# Editing an antibody Fv against a YhzD-like protein

The target was a YhzD-like protein from Bacillales: MYHMTVFDLDGKVLYDEVLHANTDQEAKKVGYAWLSEHNHEDKPHRIFHTTGRLVSFKPHSFQLHQAKSS

The starting antibody Fv, numbered sequentially along each chain, was: VH: EVQLVESGGDLVKPGGSLKLSCAASRFTFSRYSMSWVRQTPDKRLEWVATILALVDITYYPDSVKGRFTISRDNAKNTLYLQMSSLRSEDTAMYYCARNERSAMKYWGQGTSVTVSS VL: DVVMTQTPLSLPVSLGDQASISCRSSQSLLGLFGGSSLHWYLQKPGQSPKVLMYKASNRASGVSDRFSGSGSGTDFTLKISRVEAEDLGVYFCSQTYSLPYTFGAGTKLELK

Computed backbone of the complex, before any changes:
Amino acid sequence: MYHMTVFDLDGKVLYDEVLHANTDQEAKKVGYAWLSEHNHEDKPHRIFHTTGRLVSFKPHSFQLHQAKSS
Amino acid sequence: EVQLVESGGDLVKPGGSLKLSCAASRFTFSRYSMSWVRQTPDKRLEWVATILALVDITYYPDSVKGRFTISRDNAKNTLYLQMSSLRSEDTAMYYCARNERSAMKYWGQGTSVTVSS
Amino acid sequence: DVVMTQTPLSLPVSLGDQASISCRSSQSLLGLFGGSSLHWYLQKPGQSPKVLMYKASNRASGVSDRFSGSGSGTDFTLKISRVEAEDLGVYFCSQTYSLPYTFGAGTKLELK
């Protein structure tokens, strides 16, 4: 089972749900599609397996350096 | 506002096939995940299929997996459900729905499918 | 599969009554930050279902503040502070935490 969390730049939770996937690659595909669908590619996120294994990560500080606007 | 109009429901015999359509308008169709949900004669709701936006990923419950195929044509703003090997338990009103925040936020009016000898 | 159990299945009311509908899931629907993948729909007579609440406690656009949702994990409640005629119909809960997505059997809100 996989999970994704997405935050806005102010720390508000934009997404906190299970990703329905059977592999790490499928979980990234599903999660990135959601980010694109909602125009949140520039937002901090985590995708992880429920065992704790990190699959994808985008940090807050990286996004601040990108100078992206919402 | 968001408009979803299903069509293609019919009376079919067991073992038959049928293709349902859902015409979408008043939103950017290609950007949204879509689902089919059916309501059986006893008024229970059953999720049937989901197709994700922007990727080639579909989900089905075991009850229809291998018999039903959800697809979309983004150029025509149309969602489809190809049904084969139909059974009497597939008799239902079939709704298409647009997903948002995992919920099925907007629903069409439905199209009726009856599977009977 | 996650089984969704609604109680009561039929809820007779008078207009102006407070109403409360329960939904219990066979597994926790809880997200990491306290949200639950539990949604409520209303199907009015002769109509298709319409989303009422999403993620347990968030009202969908255009839904009266007479509706409130509460609960987390496995136990959820929908409350209507003052029932109006437009509220009559069948209420369904559903979960999108786990595949297959599943619905409760429905609660029919009807006049006494």

Every structure and outcome described here was computed rather than measured.

1. Heavy-chain R31D and L54F together left predicted affinity about the same. In CDR-H1, R31 had packed on target E37 and hydrogen-bonded to N39 and the backbone of S36 and E37, whereas aspartate only grazed E37. In CDR-H2, phenylalanine covered S36 and E37 as leucine had. New hydrogen bonds, from the heavy-chain R101 backbone to target H38 and from light-chain S37 to target E17, may have offset the losses. The starting design remained the incumbent, the best so far.

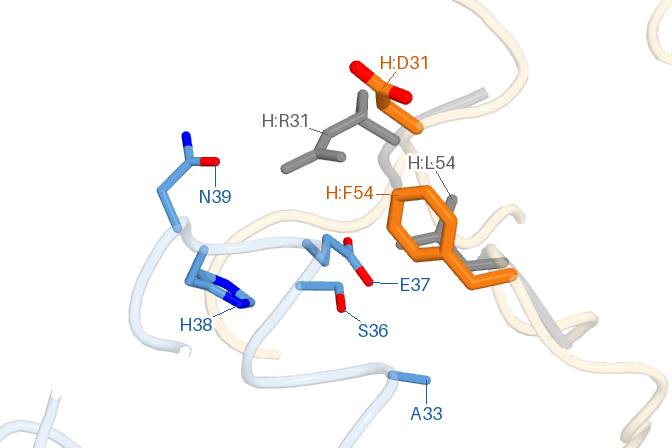
Heavy-chain L54F and R31D near target S36, E37 and N39, with old side chains gray, new ones orange and target residues blue. These views use one predicted model apiece and draw its polar contacts as dashes; the discussion ignores those that don't recur across predictions.

2. Heavy-chain Y32F, in CDR-H1, had no appreciable predicted effect. Both rings made only marginal contact with target E37, so the tyrosine hydroxyl probably contributed little. The incumbent stayed.

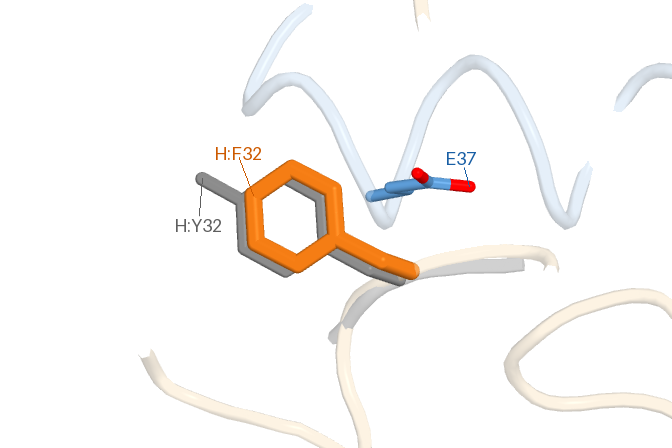
Heavy-chain Y32F beside target E37.

3. With light-chain S37A, predicted affinity fell. This CDR-L1 serine had only brushed target E17, and the variant could not be placed confidently on the target. A hydroxyl can partner a carboxylate or help organize a loop, which alanine's methyl cannot, but so faint a contact did not explain the result. Serine was kept.

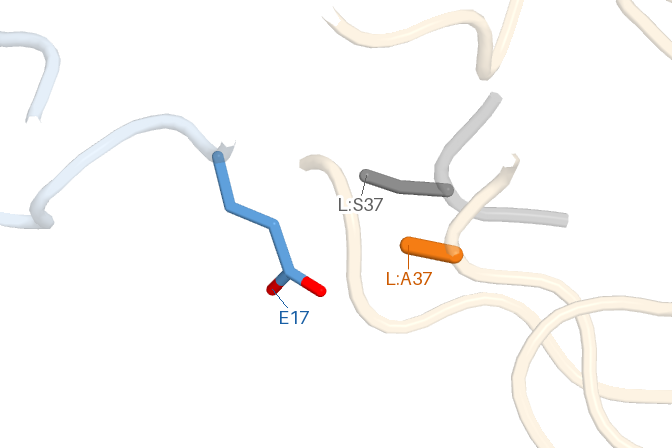
Light-chain S37A beside target E17.

4. The variant combining heavy-chain Y32N and R101N scored above the incumbent. N32 stayed at the fringe of target E37, like the tyrosine. In CDR-H3, R101 had grazed target E17, while asparagine lay lightly against Y15, E17, W34 and H38. Heavy-chain R31 lost its hydrogen bond to the target E37 backbone. Smaller, neutral side chains may have fitted more easily, though the contacts offered no clear explanation and neither edit was tested alone. Both were carried forward.

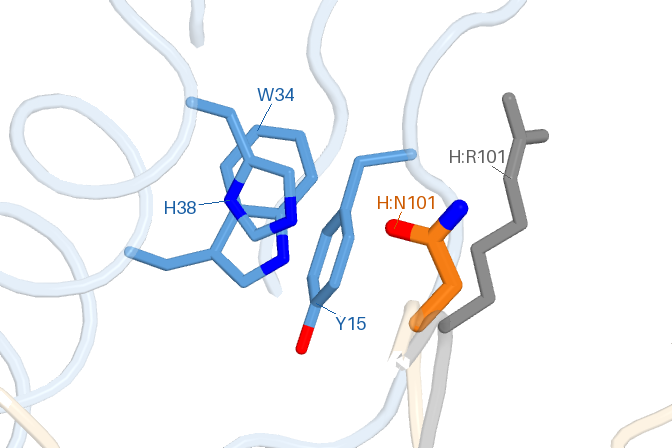
Heavy-chain R101N near target Y15, W34 and H38.

5. Heavy-chain L52I was expected to reduce affinity. The CDR-H2 leucine had packed against V30 in a target helix; isoleucine merely skimmed A33, and heavy-chain L54 lost its packing on target E37. Isoleucine is just as hydrophobic but branches closer to the backbone, so shape was the likely problem. The edit was dropped.

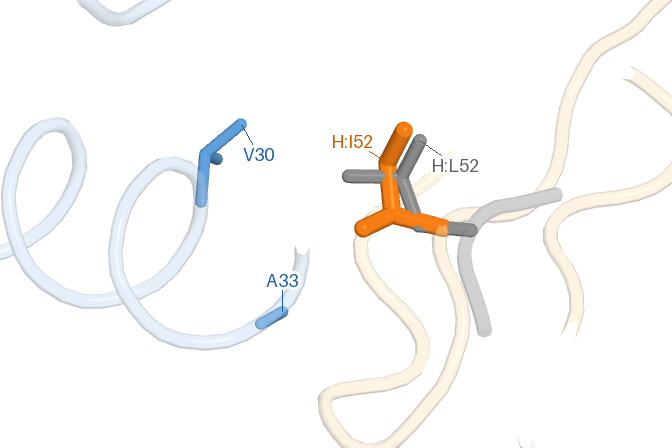
Heavy-chain L52I near target V30 and A33.

6. The predicted effect of heavy-chain N32D with S33D, both in CDR-H1, was negative. Position 32 remained peripheral to target E37. S33, however, had made a backbone hydrogen bond to that glutamate, and D33 instead brought a negative charge close to it. Repulsion was a plausible cause, although the two acids were not tested separately. The incumbent stood.

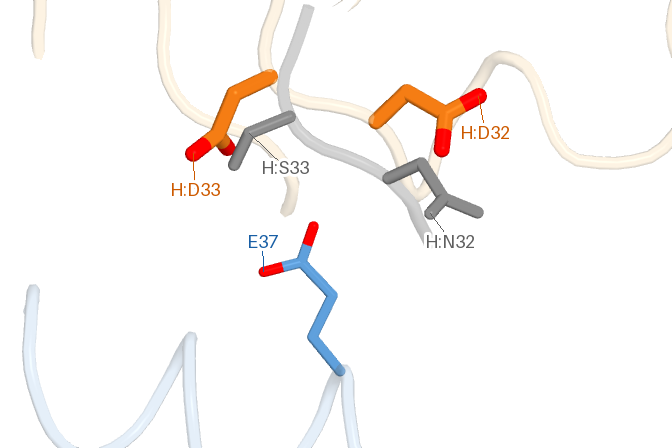
Heavy-chain S33D and N32D beside target E37.

7. Light-chain G31K and L99H ranked far worse than the incumbent. G31 in CDR-L1 had lain loosely by target H3 and D16, and L99 in CDR-L3 had packed on target H20. No reliable pose emerged, so the new contacts were unknown. Lysine might seem suited to an acidic neighbor, but nearby opposite charges do not guarantee a fit. Either edit could have been responsible, and both were discarded.

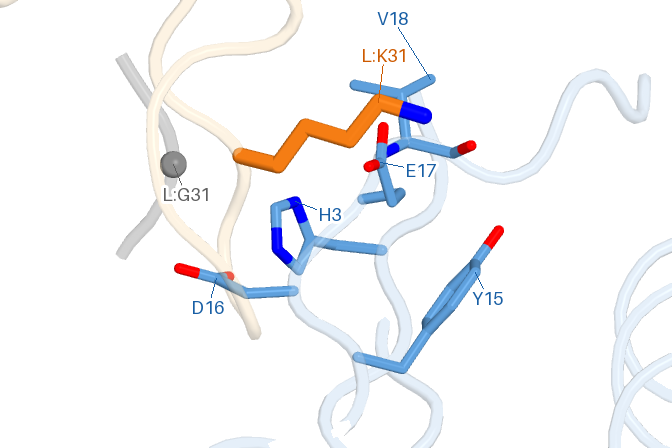
Light-chain G31K, laid onto the earlier design's pose, near target H3, D16 and E17.

8. Predicted affinity fell sharply with heavy-chain R31G and light-chain L32D. R31 had hydrogen-bonded to target N39 and the S36 backbone. L32, in CDR-L1, had packed on target H3 and F48 and made a backbone hydrogen bond to D16. The variant's placement was too uncertain to show what replaced these contacts. Glycine may have loosened CDR-H1, or disturbing two separate patches at once may have been too much. Neither edit was kept.

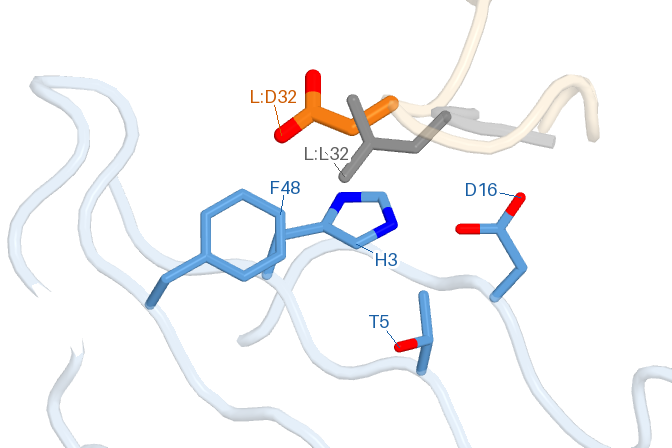
Light-chain L32D near target H3, T5, D16 and F48.

9. Heavy-chain V55D plus I57K scored far below the incumbent. In CDR-H2, V55 had packed on target K29 and A33, with I57 lightly touching E26, K29 and V30. The charged pair gave no dependable pose. Although this helix carries charges, the binder probably relied on its nonpolar surface, including the hydrocarbon stem of K29, where burying a charge would be costly. The incumbent was retained.

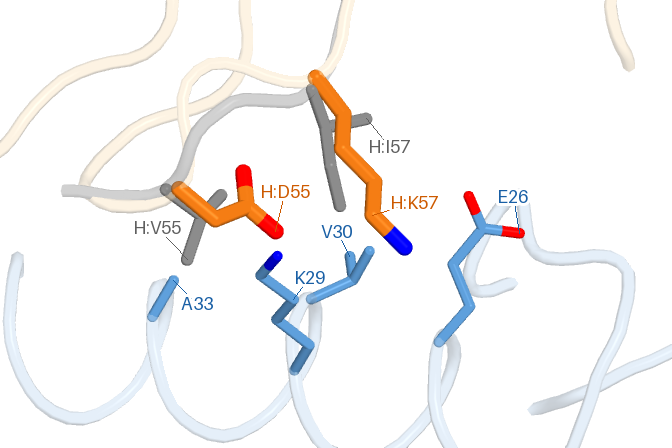
Heavy-chain I57K and V55D, laid onto the earlier design's pose, near target E26, K29, V30 and A33.

10. Predicted affinity rose with heavy-chain S33R and light-chain L99Q. Where serine had offered a backbone hydrogen bond to target E37, arginine formed a salt bridge with it, packed on W34 and E37, and hydrogen-bonded to the V30 backbone. Q99 packed on target H20 as leucine had. Heavy-chain A53 and N101 gained packing on target E37 and Y15 respectively, and heavy-chain S102 gained a backbone hydrogen bond to target E17. Light-chain L32 and F33 lost their backbone bonds to target D16, and F33 left F7. Arginine's reach and charge offered an appealing explanation, given variant 6, but its share was not isolated. This became the incumbent.

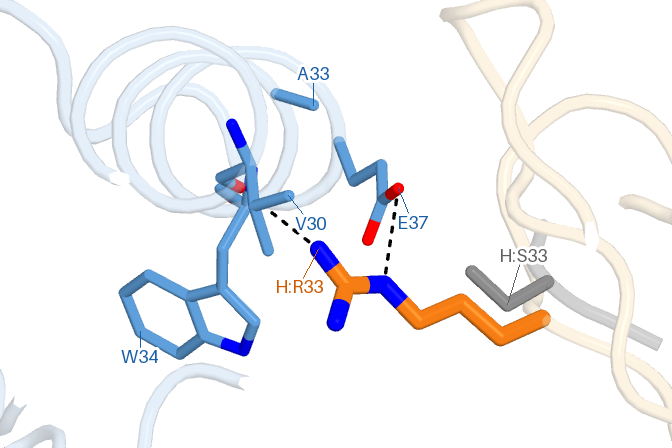
Heavy-chain S33R among target V30, A33, W34 and E37.

11. Light-chain L32I ranked level with the incumbent. Isoleucine preserved leucine's packing on target H3 and F48, although light-chain K55 lost its packing on target E17. This strand surface appeared less particular about branching than the helix surface in variant 5. Leucine stayed.

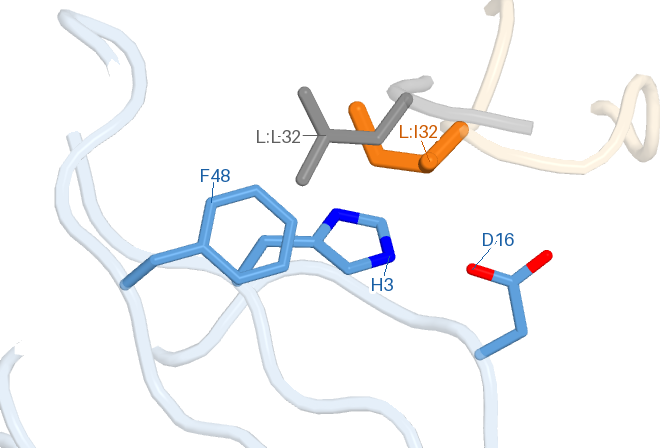
Light-chain L32I near target H3, D16 and F48.

12. Heavy-chain A53H had a strongly negative predicted effect. The CDR-H2 alanine had packed on target E37 and made a backbone hydrogen bond to it. Histidine packed on A33, S36 and E37 and hydrogen-bonded to S36 and the backbone of A33 and E37. Further hydrogen bonds linked heavy-chain N101 to target H38, and light-chain F33 and K55 to target D16 and L14 respectively. However, heavy-chain R33 lost its hold on target V30 and W34, and heavy-chain L54 left target S36. The larger ring probably displaced neighbors whose contacts mattered more than the new ones. Alanine was retained.

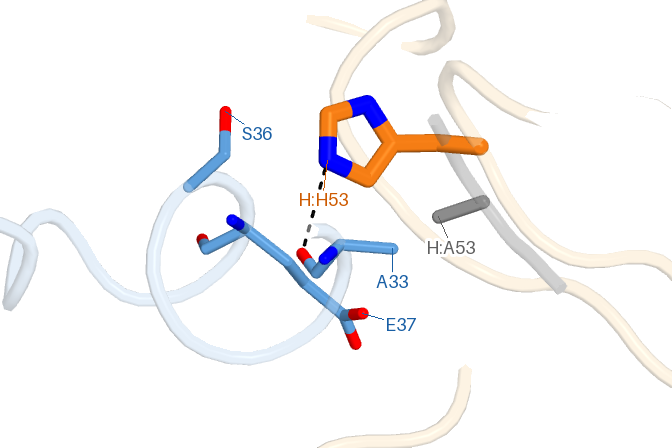
Heavy-chain A53H against target A33, S36 and E37.

13. Light-chain L32D with F33L left predicted affinity essentially unchanged. D32 kept leucine's packing on target H3 and F48 and added T5. F33 had packed only on T5, whereas L33 also reached F7, V13 and D16 and made a backbone hydrogen bond to D16. Light-chain K55 lost its packing on target E17. Aspartate was thus tolerated in this setting, which cautioned against blaming it alone for variant 8. The incumbent remained.

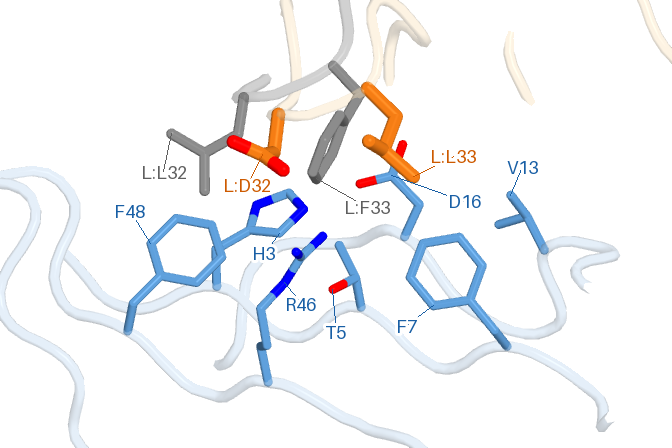
Light-chain F33L and L32D near target H3, T5, F7, V13, D16 and F48.

14. Heavy-chain R33Y and light-chain S98P were expected to reduce affinity greatly. R33 had engaged target V30, W34 and E37, while S98 in CDR-L3 had scarcely met target H20. The model found no convincing pose. Tyrosine could not replace the salt bridge to E37, and proline may have distorted its loop, so either might have contributed. Both were dropped.

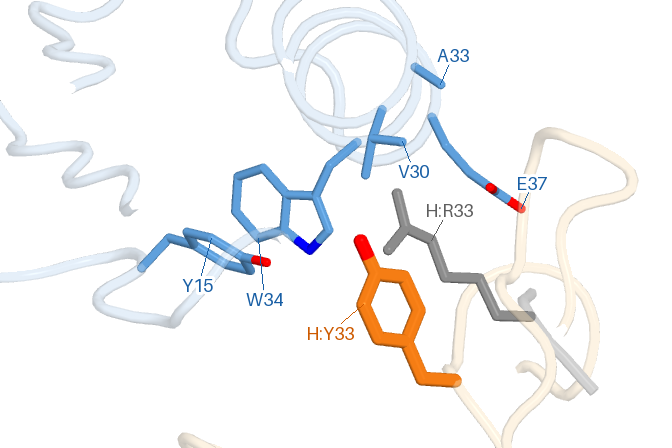
Heavy-chain R33Y near target V30, W34 and E37.

15. Light-chain G31L was expected to enhance affinity. Glycine had only grazed target H3, but leucine packed on D16 and E17. Light-chain L32 regained its backbone hydrogen bond to target D16, and light-chain F33 packed on target F7 and V13 again. Heavy-chain N101 lost a hydrogen bond to target W34, and heavy-chain S102 its backbone bond to target E17. Leucine probably filled space along the acidic side chains and helped seat CDR-L1 on the strands. This variant became the incumbent.

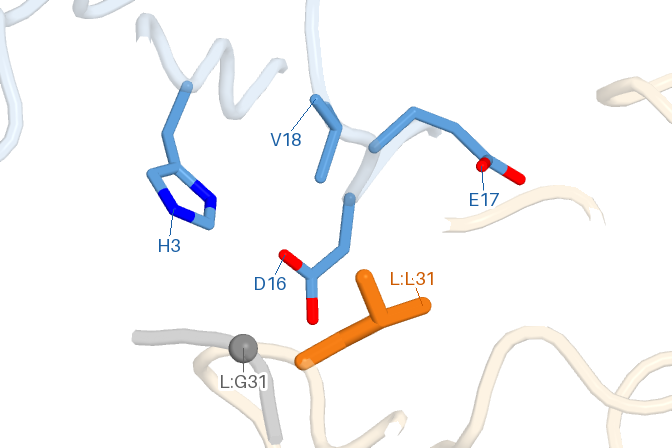
Light-chain G31L near target H3, D16, E17 and V18.

The best design overall carried heavy-chain Y32N, S33R and R101N with light-chain G31L and L99Q. It ranked far better than the starting design, and its interface was predicted with confidence.

Its sequence was: VH: EVQLVESGGDLVKPGGSLKLSCAASRFTFSRNRMSWVRQTPDKRLEWVATILALVDITYYPDSVKGRFTISRDNAKNTLYLQMSSLRSEDTAMYYCARNENSAMKYWGQGTSVTVSS VL: DVVMTQTPLSLPVSLGDQASISCRSSQSLLLLFGGSSLHWYLQKPGQSPKVLMYKASNRASGVSDRFSGSGSGTDFTLKISRVEAEDLGVYFCSQTYSQPYTFGAGTKLELK

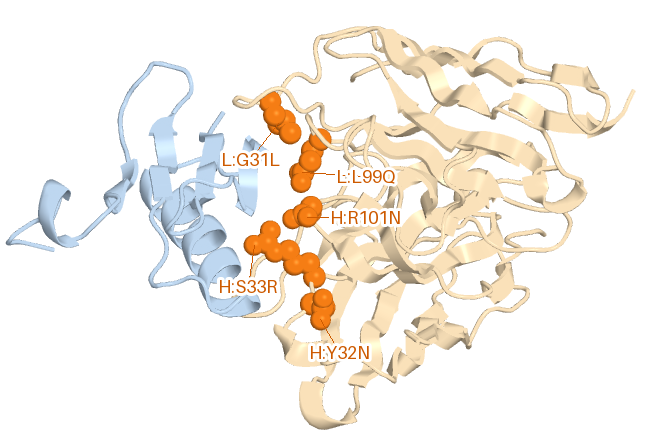
The final complex, with the target pale blue, the binder pale orange and side chains that differ from the start as orange spheres.

On the target's helical side, the predictions favored a long, positive side chain at heavy-chain position 33, pairing with target E37 and reaching V30 and W34. Around it, they favored leucine at heavy-chain 52 against target V30, a small residue at 53, and nonpolar residues at 54, 55 and 57 along the helix from target K29 to E37. Heavy-chain R31 added hydrogen bonds to target S36 and N39, though it appeared replaceable, and the asparagines at heavy-chain 32 and 101 were favored as a pair.

On the strands, the predictions favored leucine at light-chain 31 against target D16 and E17, and a hydrophobic residue at light-chain 33 over target T5, F7 and V13. Light-chain 32 was more permissive. Target E17 had polar partners in light-chain K55 and heavy-chain S102, with serine preferred to alanine nearby at light-chain 37. Light-chain Y97 covered target M1 and V18, while heavy-chain Y59 and light-chain Q99 and Y101 surrounded target H20; these tyrosines were never varied.

The predictions argued against acids in CDR-H1 close to target E37, a charged pair at heavy-chain 55 and 57, isoleucine at heavy-chain 52, and added bulk at heavy-chain 53, even when that bulk brought new hydrogen bonds.